Antibody Fv design against a Pyrodictium delaneyi UPF0033 protein

The target was a UPF0033 domain-containing protein from Pyrodictium delaneyi, and the sequence used may be just one domain of it. The site was a helical face bearing both hydrophobic and basic side chains, together with neighbouring loops and strands.

Target sequence: MAQQGEVVDLRGKICPEPYVRAMKLLEQAPKGSVLRIVMDSWRRVIMLVSAVKALGMKVDVAKHDEKSFLITIEKSVEEKKEKS

Starting Fv: VH: QVQLVQSGGEVKKPGASVKVSCKASGYTIDNYLLSWVRQAPGQGLEWMGWIVPNYGAKNYEQKFQGRVTMTTDTSTGTAYMELRSLTSDDTAVYYCARDQVNVGSEDHGGFFSVWGQGTTVTVSS VL: DIQLTQSPDSLAVSLGERATINCKSSQSLLDIYDGENALAWYQQKPGQPPKLLIYWADKRASGVPDRFSGSGSGTDFTLTISSLQAEDVAVYYCQQSDTFPFTFGGGTKVDIK

The two are predicted to dock like this:
Amino acid sequence: MAQQGEVVDLRGKICPEPYVRAMKLLEQAPKGSVLRIVMDSWRRVIMLVSAVKALGMKVDVAKHDEKSFLITIEKSVEEKKEKS
Amino acid sequence: QVQLVQSGGEVKKPGASVKVSCKASGYTIDNYLLSWVRQAPGQGLEWMGWIVPNYGAKNYEQKFQGRVTMTTDTSTGTAYMELRSLTSDDTAVYYCARDQVNVGSEDHGGFFSVWGQGTTVTVSS
Amino acid sequence: DIQLTQSPDSLAVSLGERATINCKSSQSLLDIYDGENALAWYQQKPGQPPKLLIYWADKRASGVPDRFSGSGSGTDFTLTISSLQAEDVAVYYCQQSDTFPFTFGGGTKVDIK
């Protein structure tokens, strides 16, 4: 759905909670793809940004309209240390 | 104990810049949203913007956009607010203020539980 | 921007009597995701930073005496001091955190009559 940079609009979505839905979308996104999400809760935007950066991924936040934000996430190609 | 300790008061001329520091102790600065709030003499409180220290995310109130830069040095636990092109309208006490909730928390935040002592900036000819 | 209008601008109340401060928001502060109102109350004494009293419209912050209570929902909010004491002489501000920019009410000065 968001694999080619299409915008996923989560404004007003209550079930599941927007942060939970955003994290699920990120988990399901193809590695190396760009995920674009619109959210209308500054708190959930900060939660998402914090989580994404903790995973070592690049994230950008821009104002979308008066009360919402566009979050752009570059899902990293698998990040890892040498294993064996 | 959680504290925010700000730099001392400053007197500036119009057109100058000021940089106020805010040193956190008793907690890890990068885990909490930090705001800057000012108060002109005899006036109410005005929110200027916020920063999430560890992640560099920032949001400035529109009237300060282009004149303000908020930064952090997480190695020293210190936040900075620089305001440029000062006028007499910028005479105020400047506060740093910490959100009561951790940036990773699901609880709704944006309420300031810890405040610095304030830094008086006086802009006069 | 969300405008917060406080009333009255100033209030004189006898020791031990009830003080009531109102805050009206230009938009609902009810967060649809968690069902809480994004409104706080602060106390500020001369020469001091503000002190958080109430968050979520009705939750007392740690260490705040029981005589302080908050109520209201949506656009209309009230701070009540049930029995005013001398140390309660201060300016009181409401603040919303529903959306950026965060905004404060104009303040209400409370004095002893």
């Amino acid at each position: 759905m968001a694999q080619q940079g299409e915008v996923v609009d989560l404004r007003g979505k209550i079930c599941p909670e927007p942060y939970v839905r955003a994290m699920k979308l990120l988990e399901q996104a193809p590695k190396g793809s760009v995920l674009r999400i619109v959210m209308d809760s500054w708190r959930r935007v900060i939660m998402l940004v914090s989580a994404v950066k903790a995973l070592g991924m690049k994230v950008d936040v821009a104002k979308h309209d008066e009360k919402s934000f566009l979050i752009t996430i570059e899902k990293s190609v698998e990040e890892k240390k040498e294993k064996s | 104990q959680v504290q925010l300790v700000q730099s001392g008061g400053e007197v500036k001329k119009p057109g100058a810049s000021v940089k106020v520091s805010c040193k956190a102790s008793g907690y890890t600065i990068d885990n909490y949203l930090l705001s800057w709030v000012r108060q002109a003499p005899g006036q109410g409180l005005e929110w200027m913007g916020w920063i999430v220290p560890n992640y560099g995310a920032k949001n400035y109130e529109q009237k300060f956009q282009g004149r303000v830069t908020m930064t952090t040095d997480t190695s020293t636990g210190t936040a900075y607010m620089e305001l440029r092109s000062l006028t007499s309208d910028d005479t105020a006490v400047y506060y740093c203020a910490r959100d009561q909730v951790n940036v990773g928390s699901e609880d709704h935040g944006g309420f300031f539980s810890v405040w610095g002592q304030g830094t008086t900036v006086t802009v006069s000819s | 921007d969300i405008q917060l209008t406080q009333s009255p601008d100033s209030l004189a109340v006898s020791l031990g009597e009830r003080a009531t401060i109102n805050c009206k928001s230009s938009q609902s502060l009810l967060d649809i995701y968690d069902g809480e109102n994004a409104l706080a109350w602060y106390q500020q004494k001369p020469g001091q930073p503000p002190k958080l009293l109430i968050y979520w419209a009705d939750k007392r912050a740690s260490g705040v005496p029981d005589r302080f209570s908050g109520s209201g929902s949506g656009t209309d909010f009230t701070l009540t001091i049930s029995s005013l004491q001398a140390e309660d002489v201060a300016v009181y501000y409401c603040q919303q955190s529903d959306t950026f920019p965060f905004t404060f009410g104009g303040g209400t000065k409370v004095d002893i009559k």

All structures here were computed, so every effect on binding is a prediction and none is a measurement. Residues marked heavy or light belong to the antibody and the rest to the target, with numbering sequential along each chain.

In the starting model, light Phe100 and light Phe102 of CDR-L3 lay against target Trp42, to which light Ser97 made a backbone hydrogen bond. CDR-H3 made backbone hydrogen bonds to Arg43. In CDR-H2, heavy Trp50 met Ile46, and heavy Tyr55 met Ser50 and Lys53. Light Tyr33 of CDR-L1 sat among Gly12, Lys13, Pro18, Asp40, Ser41 and Arg44. A script chose the swaps, building each candidate on the current lead.

1. Heavy D107E was predicted to bind about as well as the starting design. This CDR-H3 residue made a backbone hydrogen bond to target Arg43 as either aspartate or glutamate. With the charge and that bond preserved, the extra methylene apparently mattered little. The swap was not kept.

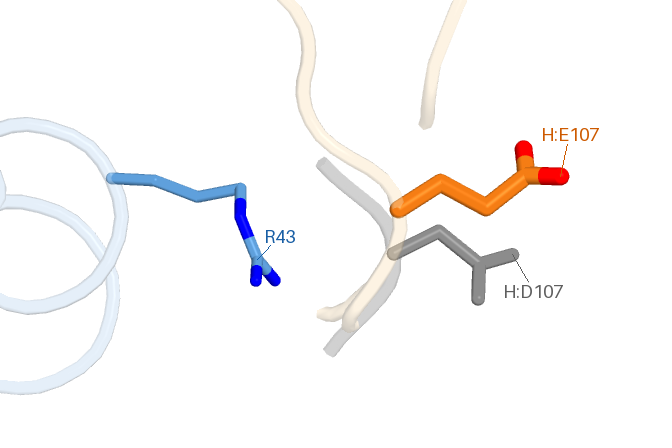
Heavy D107E beside target Arg43, with the old side chain in gray, the new one in orange and the target in blue. These views use one predicted model apiece and draw its polar contacts as dashes; some don't hold up in repeat predictions, and the text doesn't count them.

2. Heavy G104K/light Y33R was predicted to bind far more weakly and was dropped. Heavy Gly104 in CDR-H3 had no consistent target contact, whereas light Tyr33 had packed extensively and hydrogen-bonded to Asp40 and the Gly12 backbone. The candidate could not be placed reliably on the target. Trading that ring for a positive charge near Arg44 was a plausible cause, though the added lysine may also have hurt.

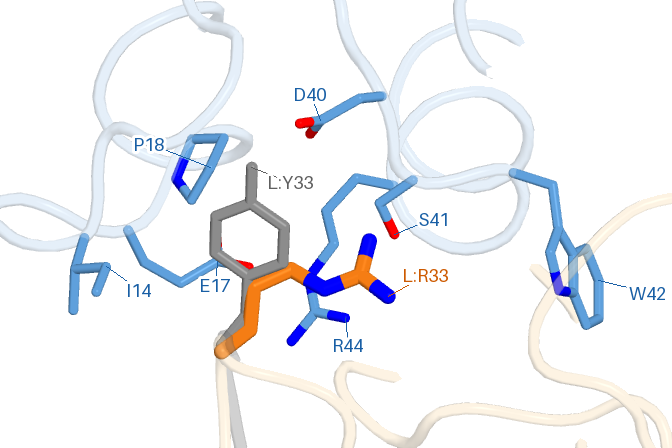
Light Y33R laid onto the earlier pose, near target Ile14, Pro18, Asp40 and Arg44.

3. With light F100L, the Fv was predicted to bind more tightly, and it became the current lead. Leucine at this CDR-L3 position touched target Trp42 and Phe69, just as phenylalanine had, so an aromatic ring was unnecessary. Elsewhere, light Asp34 gained a salt bridge to Arg44. The smaller hydrophobic side chain may have let the light chain settle more favorably against the helix.

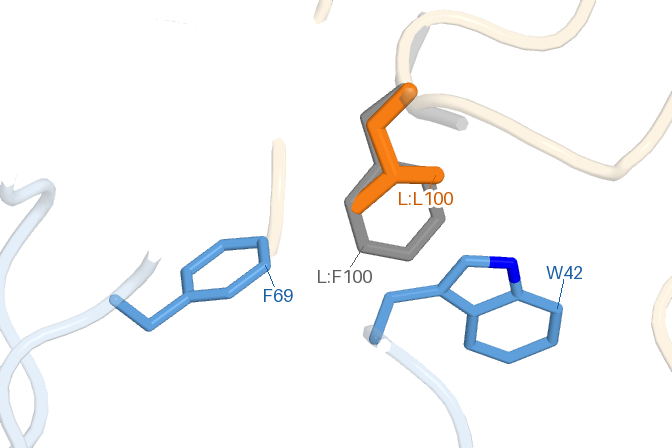
Light F100L with target Trp42 and Phe69.

4. Heavy G104D/light I32L was predicted to bind much worse and was discarded. Light Leu32 in CDR-L1 retained the isoleucine's contacts with Gly12 and Ile14, but its neighbour light Tyr33 lost its packing against those same residues. Heavy Asp104 only grazed Ser50, where glycine had made no lasting contact. Either a disturbed CDR-L1 or the loss of glycine's backbone freedom in CDR-H3 could have been responsible.

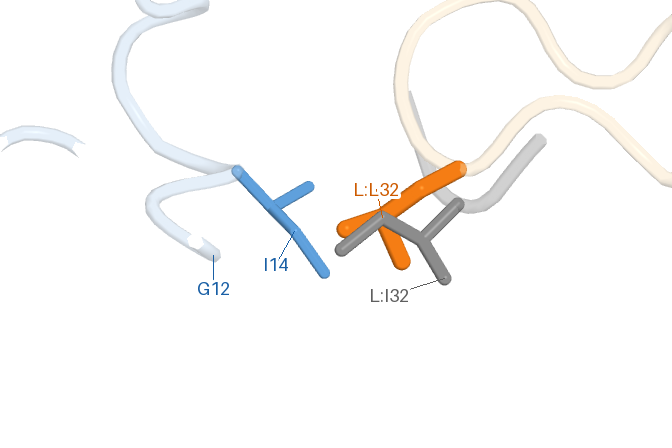
Light I32L with target Gly12 and Ile14.

5. The candidate carrying heavy D107L/light F102E was predicted to bind far more weakly, leaving the current lead in place. Heavy Asp107 had made a backbone hydrogen bond to Arg43, and light Phe102 had rested against Trp42. No dependable pose emerged to show the new contacts. Glutamate is a poor substitute for a ring packed against tryptophan, but this pair could not separate that effect from losing an acid near Arg43.

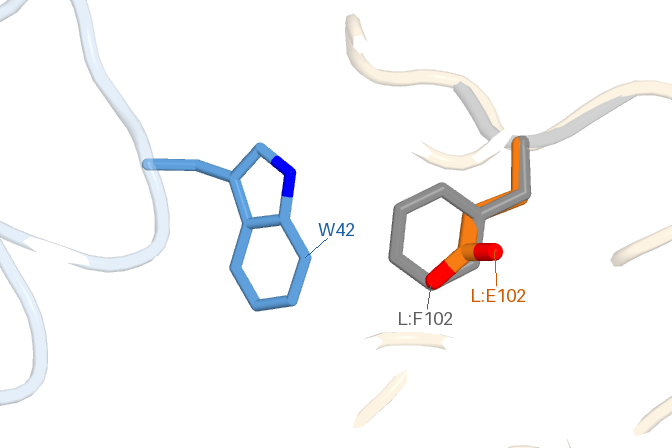
Light F102E superposed on the earlier pose, beside target Trp42.

6. Light F102D alone was predicted to bind much worse and was also set aside. The model again found no reliable placement, and this time the loss belonged to a single position. The likely reason was that a short, charged side chain could not cover target Trp42 as phenylalanine had, and would be costly to bury there.

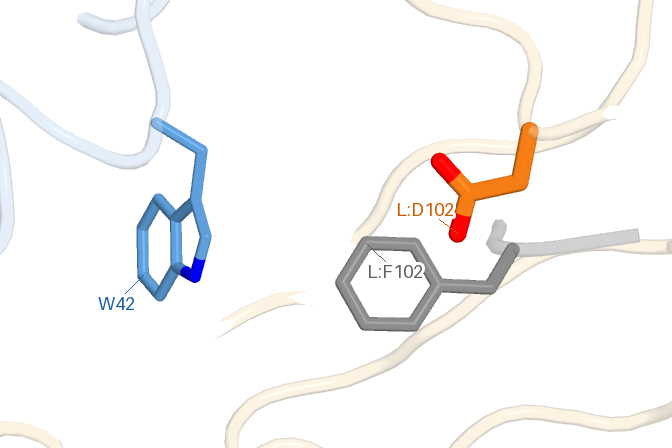
Light F102D next to target Trp42.

7. Light D34K/S97R was predicted to bind far more weakly and was not carried forward. Light Asp34 had formed the salt bridge to Arg44, and light Ser97 the backbone hydrogen bond to Trp42. The new pose was too uncertain to read. Lysine would be expected to repel Arg44, while arginine in place of a small serine could crowd Trp42 and add positive charge near Arg43.

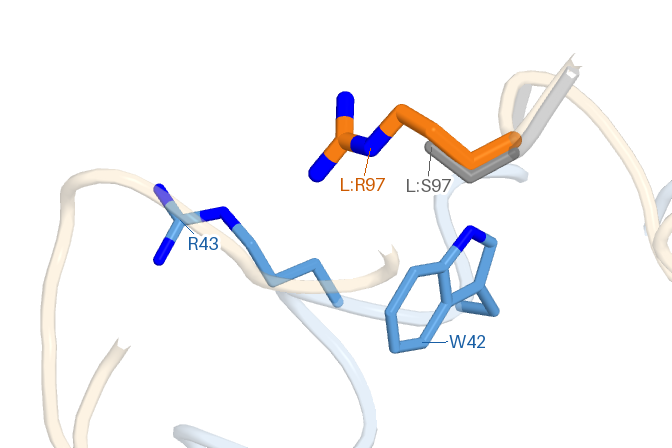
Light S97R laid onto the earlier pose, with target Trp42 and Arg43.

8. With heavy E106S/light F102Y, the Fv was predicted to bind much worse, so the current lead stayed. Heavy Glu106 in CDR-H3 had only brushed Arg43 and Met47, while light Phe102 had lain against Trp42. No trustworthy pose resulted, and the old contacts did not readily explain so large a drop. Removing an acid near a basic patch and adding a hydroxyl beside Trp42 were both possible causes.

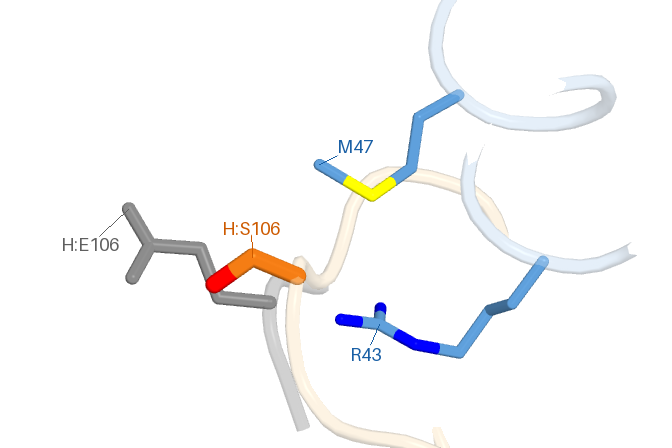
Heavy E106S superposed on the earlier pose, near target Arg43 and Met47.

9. Heavy L33F/light Y33F was predicted to bind far more weakly and was rejected. Heavy Leu33 in CDR-H1 had been in contact with Trp42, and light Tyr33 had hydrogen-bonded to Asp40 and the Gly12 backbone. The complex could not be modelled with confidence. A bulkier residue may have crowded Trp42, or the missing tyrosine hydroxyl may have mattered.

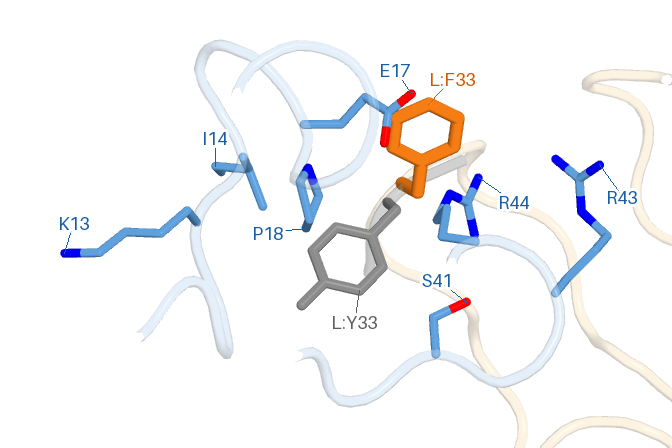
Light Y33F laid onto the earlier pose, among target Lys13, Ile14, Glu17, Pro18 and Arg44.

10. Heavy H108F/light T99E was predicted to bind better and became the current lead, with light F100L retained. In CDR-H3, heavy His108 had contacted only Arg43, whereas phenylalanine spanned Trp42, Arg43 and Ile46. Light Thr99 in CDR-L3 had skimmed Lys67, and glutamate skimmed both Lys67 and Trp42. CDR-L1 also rearranged its contacts: light Tyr33 gained a hydrogen bond to the Ile14 backbone and lost the one to Asp40, and light Gln27 lost its bond to Lys67. Broader hydrophobic cover of the helix was an attractive explanation, but neither swap was tested alone.

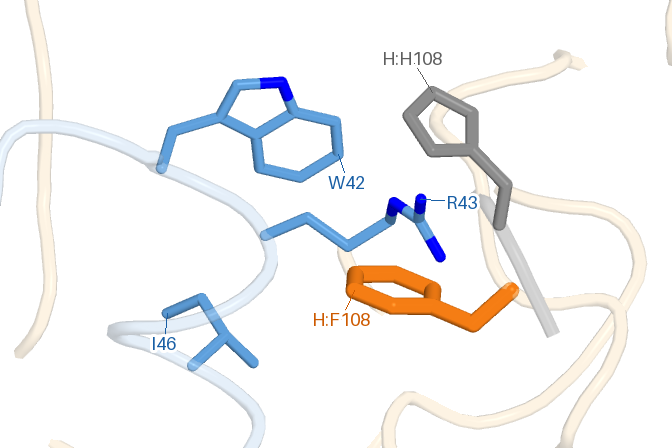
Heavy H108F with target Trp42, Arg43 and Ile46, the old binder laid onto the new pose.

11. The heavy Y55R/G110V candidate was predicted to bind much more weakly and was dropped. Heavy Tyr55 had covered Ile46, Val49, Ser50 and Lys53 and hydrogen-bonded to Ser50, but arginine hardly reached Val49 and Lys53. In CDR-H3, heavy Val110 pressed against Trp42, which glycine had only grazed, while heavy Leu33 and heavy Trp50 lost their contact with it. A cation probably suited the partly hydrophobic patch beside Lys53 poorly, and valine may have displaced other partners of Trp42.

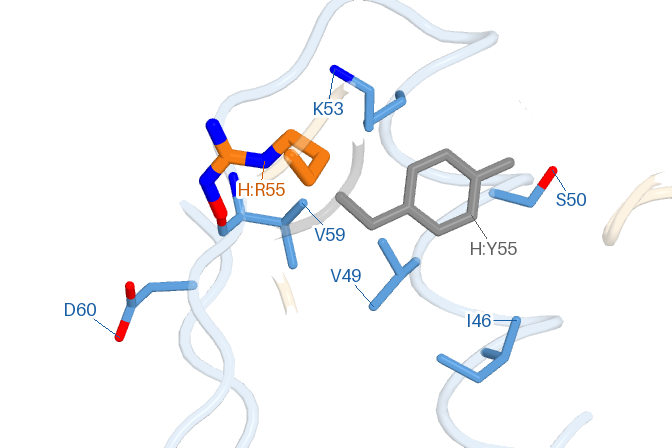
Heavy Y55R with target Ile46, Val49, Ser50 and Lys53.

12. Heavy Y55L/A57L was predicted to bind more tightly, and both CDR-H2 swaps joined the current lead. Heavy Leu55 stayed against Val49 and Ser50, giving up the tyrosine's hydrogen bond and its contacts with Ile46 and Lys53. Heavy Ala57 had scarcely met Ile46, whereas leucine reached Val49 and Val61. Together, the aliphatic side chains seemed to match this valine patch well enough to outweigh what was lost.

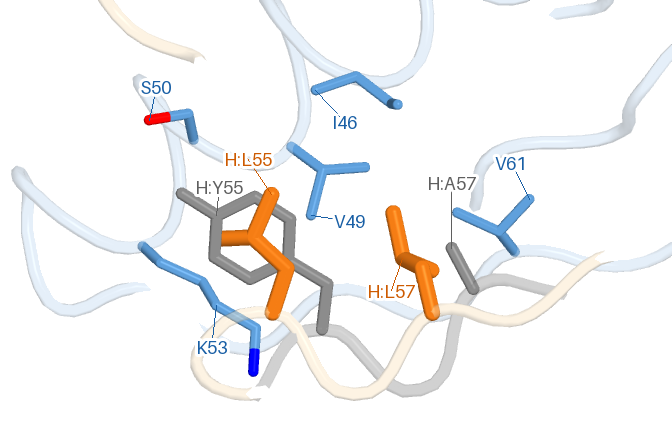
Heavy Y55L/A57L with target Ile46, Val49, Ser50, Lys53 and Val61.

13. Heavy T28N/light D98E was predicted to bind neither better nor worse, and was not adopted. Heavy position 28 in CDR-H1 made no stable target contact with either residue, and light position 98 in CDR-L3 remained at the fringe of Trp42. Light Asp31 lost a salt bridge to Arg44 at no evident net cost.

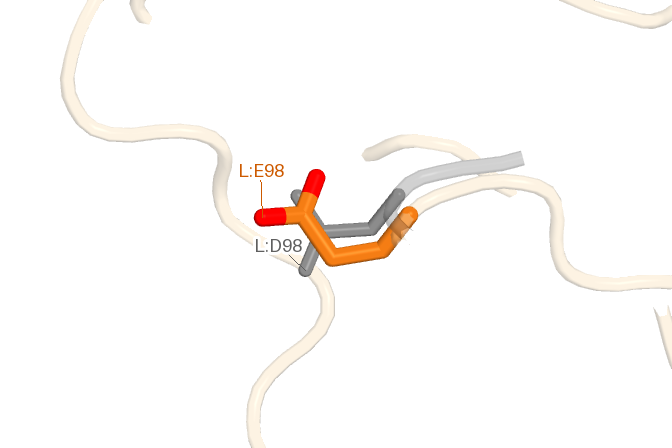
Light D98E, with no target residue close enough to be drawn.

14. Light Y33F/F102Y was predicted to bind about as tightly as the current lead, which stayed unchanged. Light Phe33 lost the hydrogen bond to the Ile14 backbone, but still lay against Ile14, Glu17, Pro18 and Arg44 and added Lys13. Light Tyr102 kept the contact with Trp42. The ring therefore seemed more important than the hydroxyl at both positions. This shifted suspicion toward heavy E106S in candidate 8 and heavy L33F in candidate 9, although the background had changed since then.

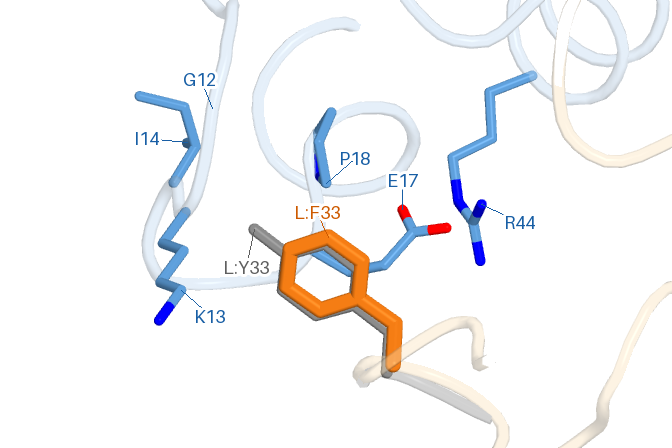
Light Y33F among target Lys13, Ile14, Glu17, Pro18 and Arg44.

15. With light D31I/Y33K, the Fv was predicted to bind worse, and the pair was discarded. Light Asp31 in CDR-L1 had formed salt bridges with Arg43 and Arg44, whereas isoleucine merely brushed Arg43. Light Lys33 lost the tyrosine's packing and hydrogen bond and put a positive charge close to Arg44. New contacts from heavy Leu57 to Ile46 and from heavy Phe108 to Arg43, the latter a backbone hydrogen bond, apparently did not compensate.

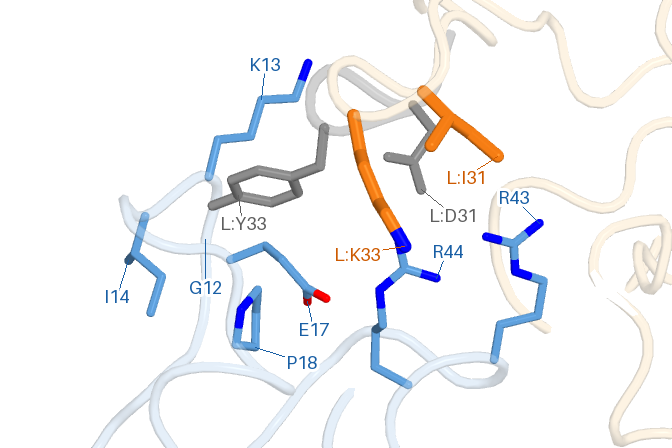
Light D31I/Y33K with target Ile14, Glu17, Pro18, Arg43 and Arg44.

16. Heavy G110F/light D34T was predicted to bind about equally well and was not kept. Where glycine had just reached Trp42, heavy Phe110 covered Trp42, Arg43 and Ile46, but heavy Leu33 and heavy Phe108 came off Trp42. Light Thr34 only skimmed Arg44, giving up the aspartate's salt bridges to Arg43 and Arg44. Light Asp31 also lost its bridge to Arg44, while light Tyr33 regained contact with Gly12 and Asp40. Gains and losses may have cancelled.

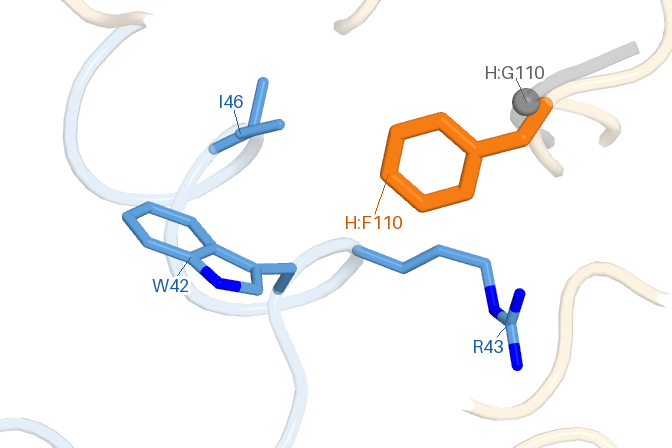
Heavy G110F with target Trp42, Arg43 and Ile46.

The best design overall was candidate 12, carrying heavy Y55L/A57L/H108F and light T99E/F100L. It was predicted to bind far more tightly than the starting Fv, and its interface was modelled with confidence.

Final Fv: VH: QVQLVQSGGEVKKPGASVKVSCKASGYTIDNYLLSWVRQAPGQGLEWMGWIVPNLGLKNYEQKFQGRVTMTTDTSTGTAYMELRSLTSDDTAVYYCARDQVNVGSEDFGGFFSVWGQGTTVTVSS VL: DIQLTQSPDSLAVSLGERATINCKSSQSLLDIYDGENALAWYQQKPGQPPKLLIYWADKRASGVPDRFSGSGSGTDFTLTISSLQAEDVAVYYCQQSDELPFTFGGGTKVDIK

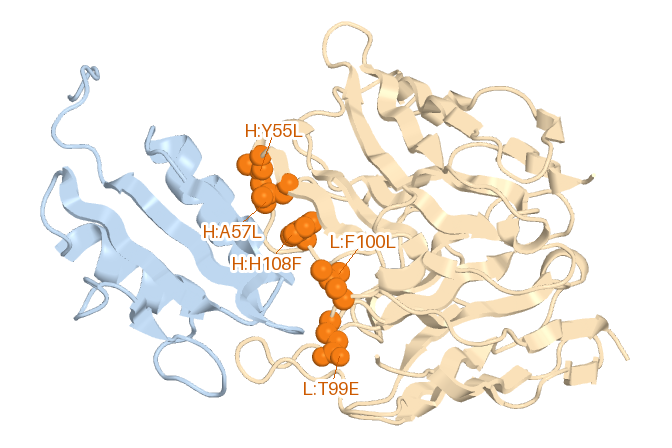
The final complex, with the target in pale blue, the Fv in pale orange and the side chains that differ from the start as orange spheres.

The predictions favored a hydrophobic enclosure around target Trp42, built from heavy Leu33, heavy Phe108, light Leu100 and light Phe102, with a backbone hydrogen bond from light Ser97. Leucine was preferred to phenylalanine at light 100, the only gain traced to a single swap. Light 102 did best with an aromatic ring. Further along the helix, the models favored nonpolar cover, with heavy Trp50, Val103 and Phe108 on target Ile46 and leucines at heavy 55 and 57 over the Val49 and Val61 patch.

For the target's basic residues, the favored partners were acids. In the final model, light Asp31 and Asp34 paired with target Arg43 and Arg44, and light Glu99 paired with Lys67, though some of the arginine bridges could be lost without a net penalty. Light 33 was best filled by an aromatic ring lying among Ile14, Glu17, Pro18 and Arg44.

The predictions argued most directly against an acid at light 102. Every candidate that introduced lysine or arginine was also predicted to bind worse, as were those that replaced heavy Gly104, removed heavy Glu106 or enlarged heavy Leu33, although all of those came from paired swaps. Extra bulk at heavy 110 coincided with other residues losing Trp42 and brought no predicted gain.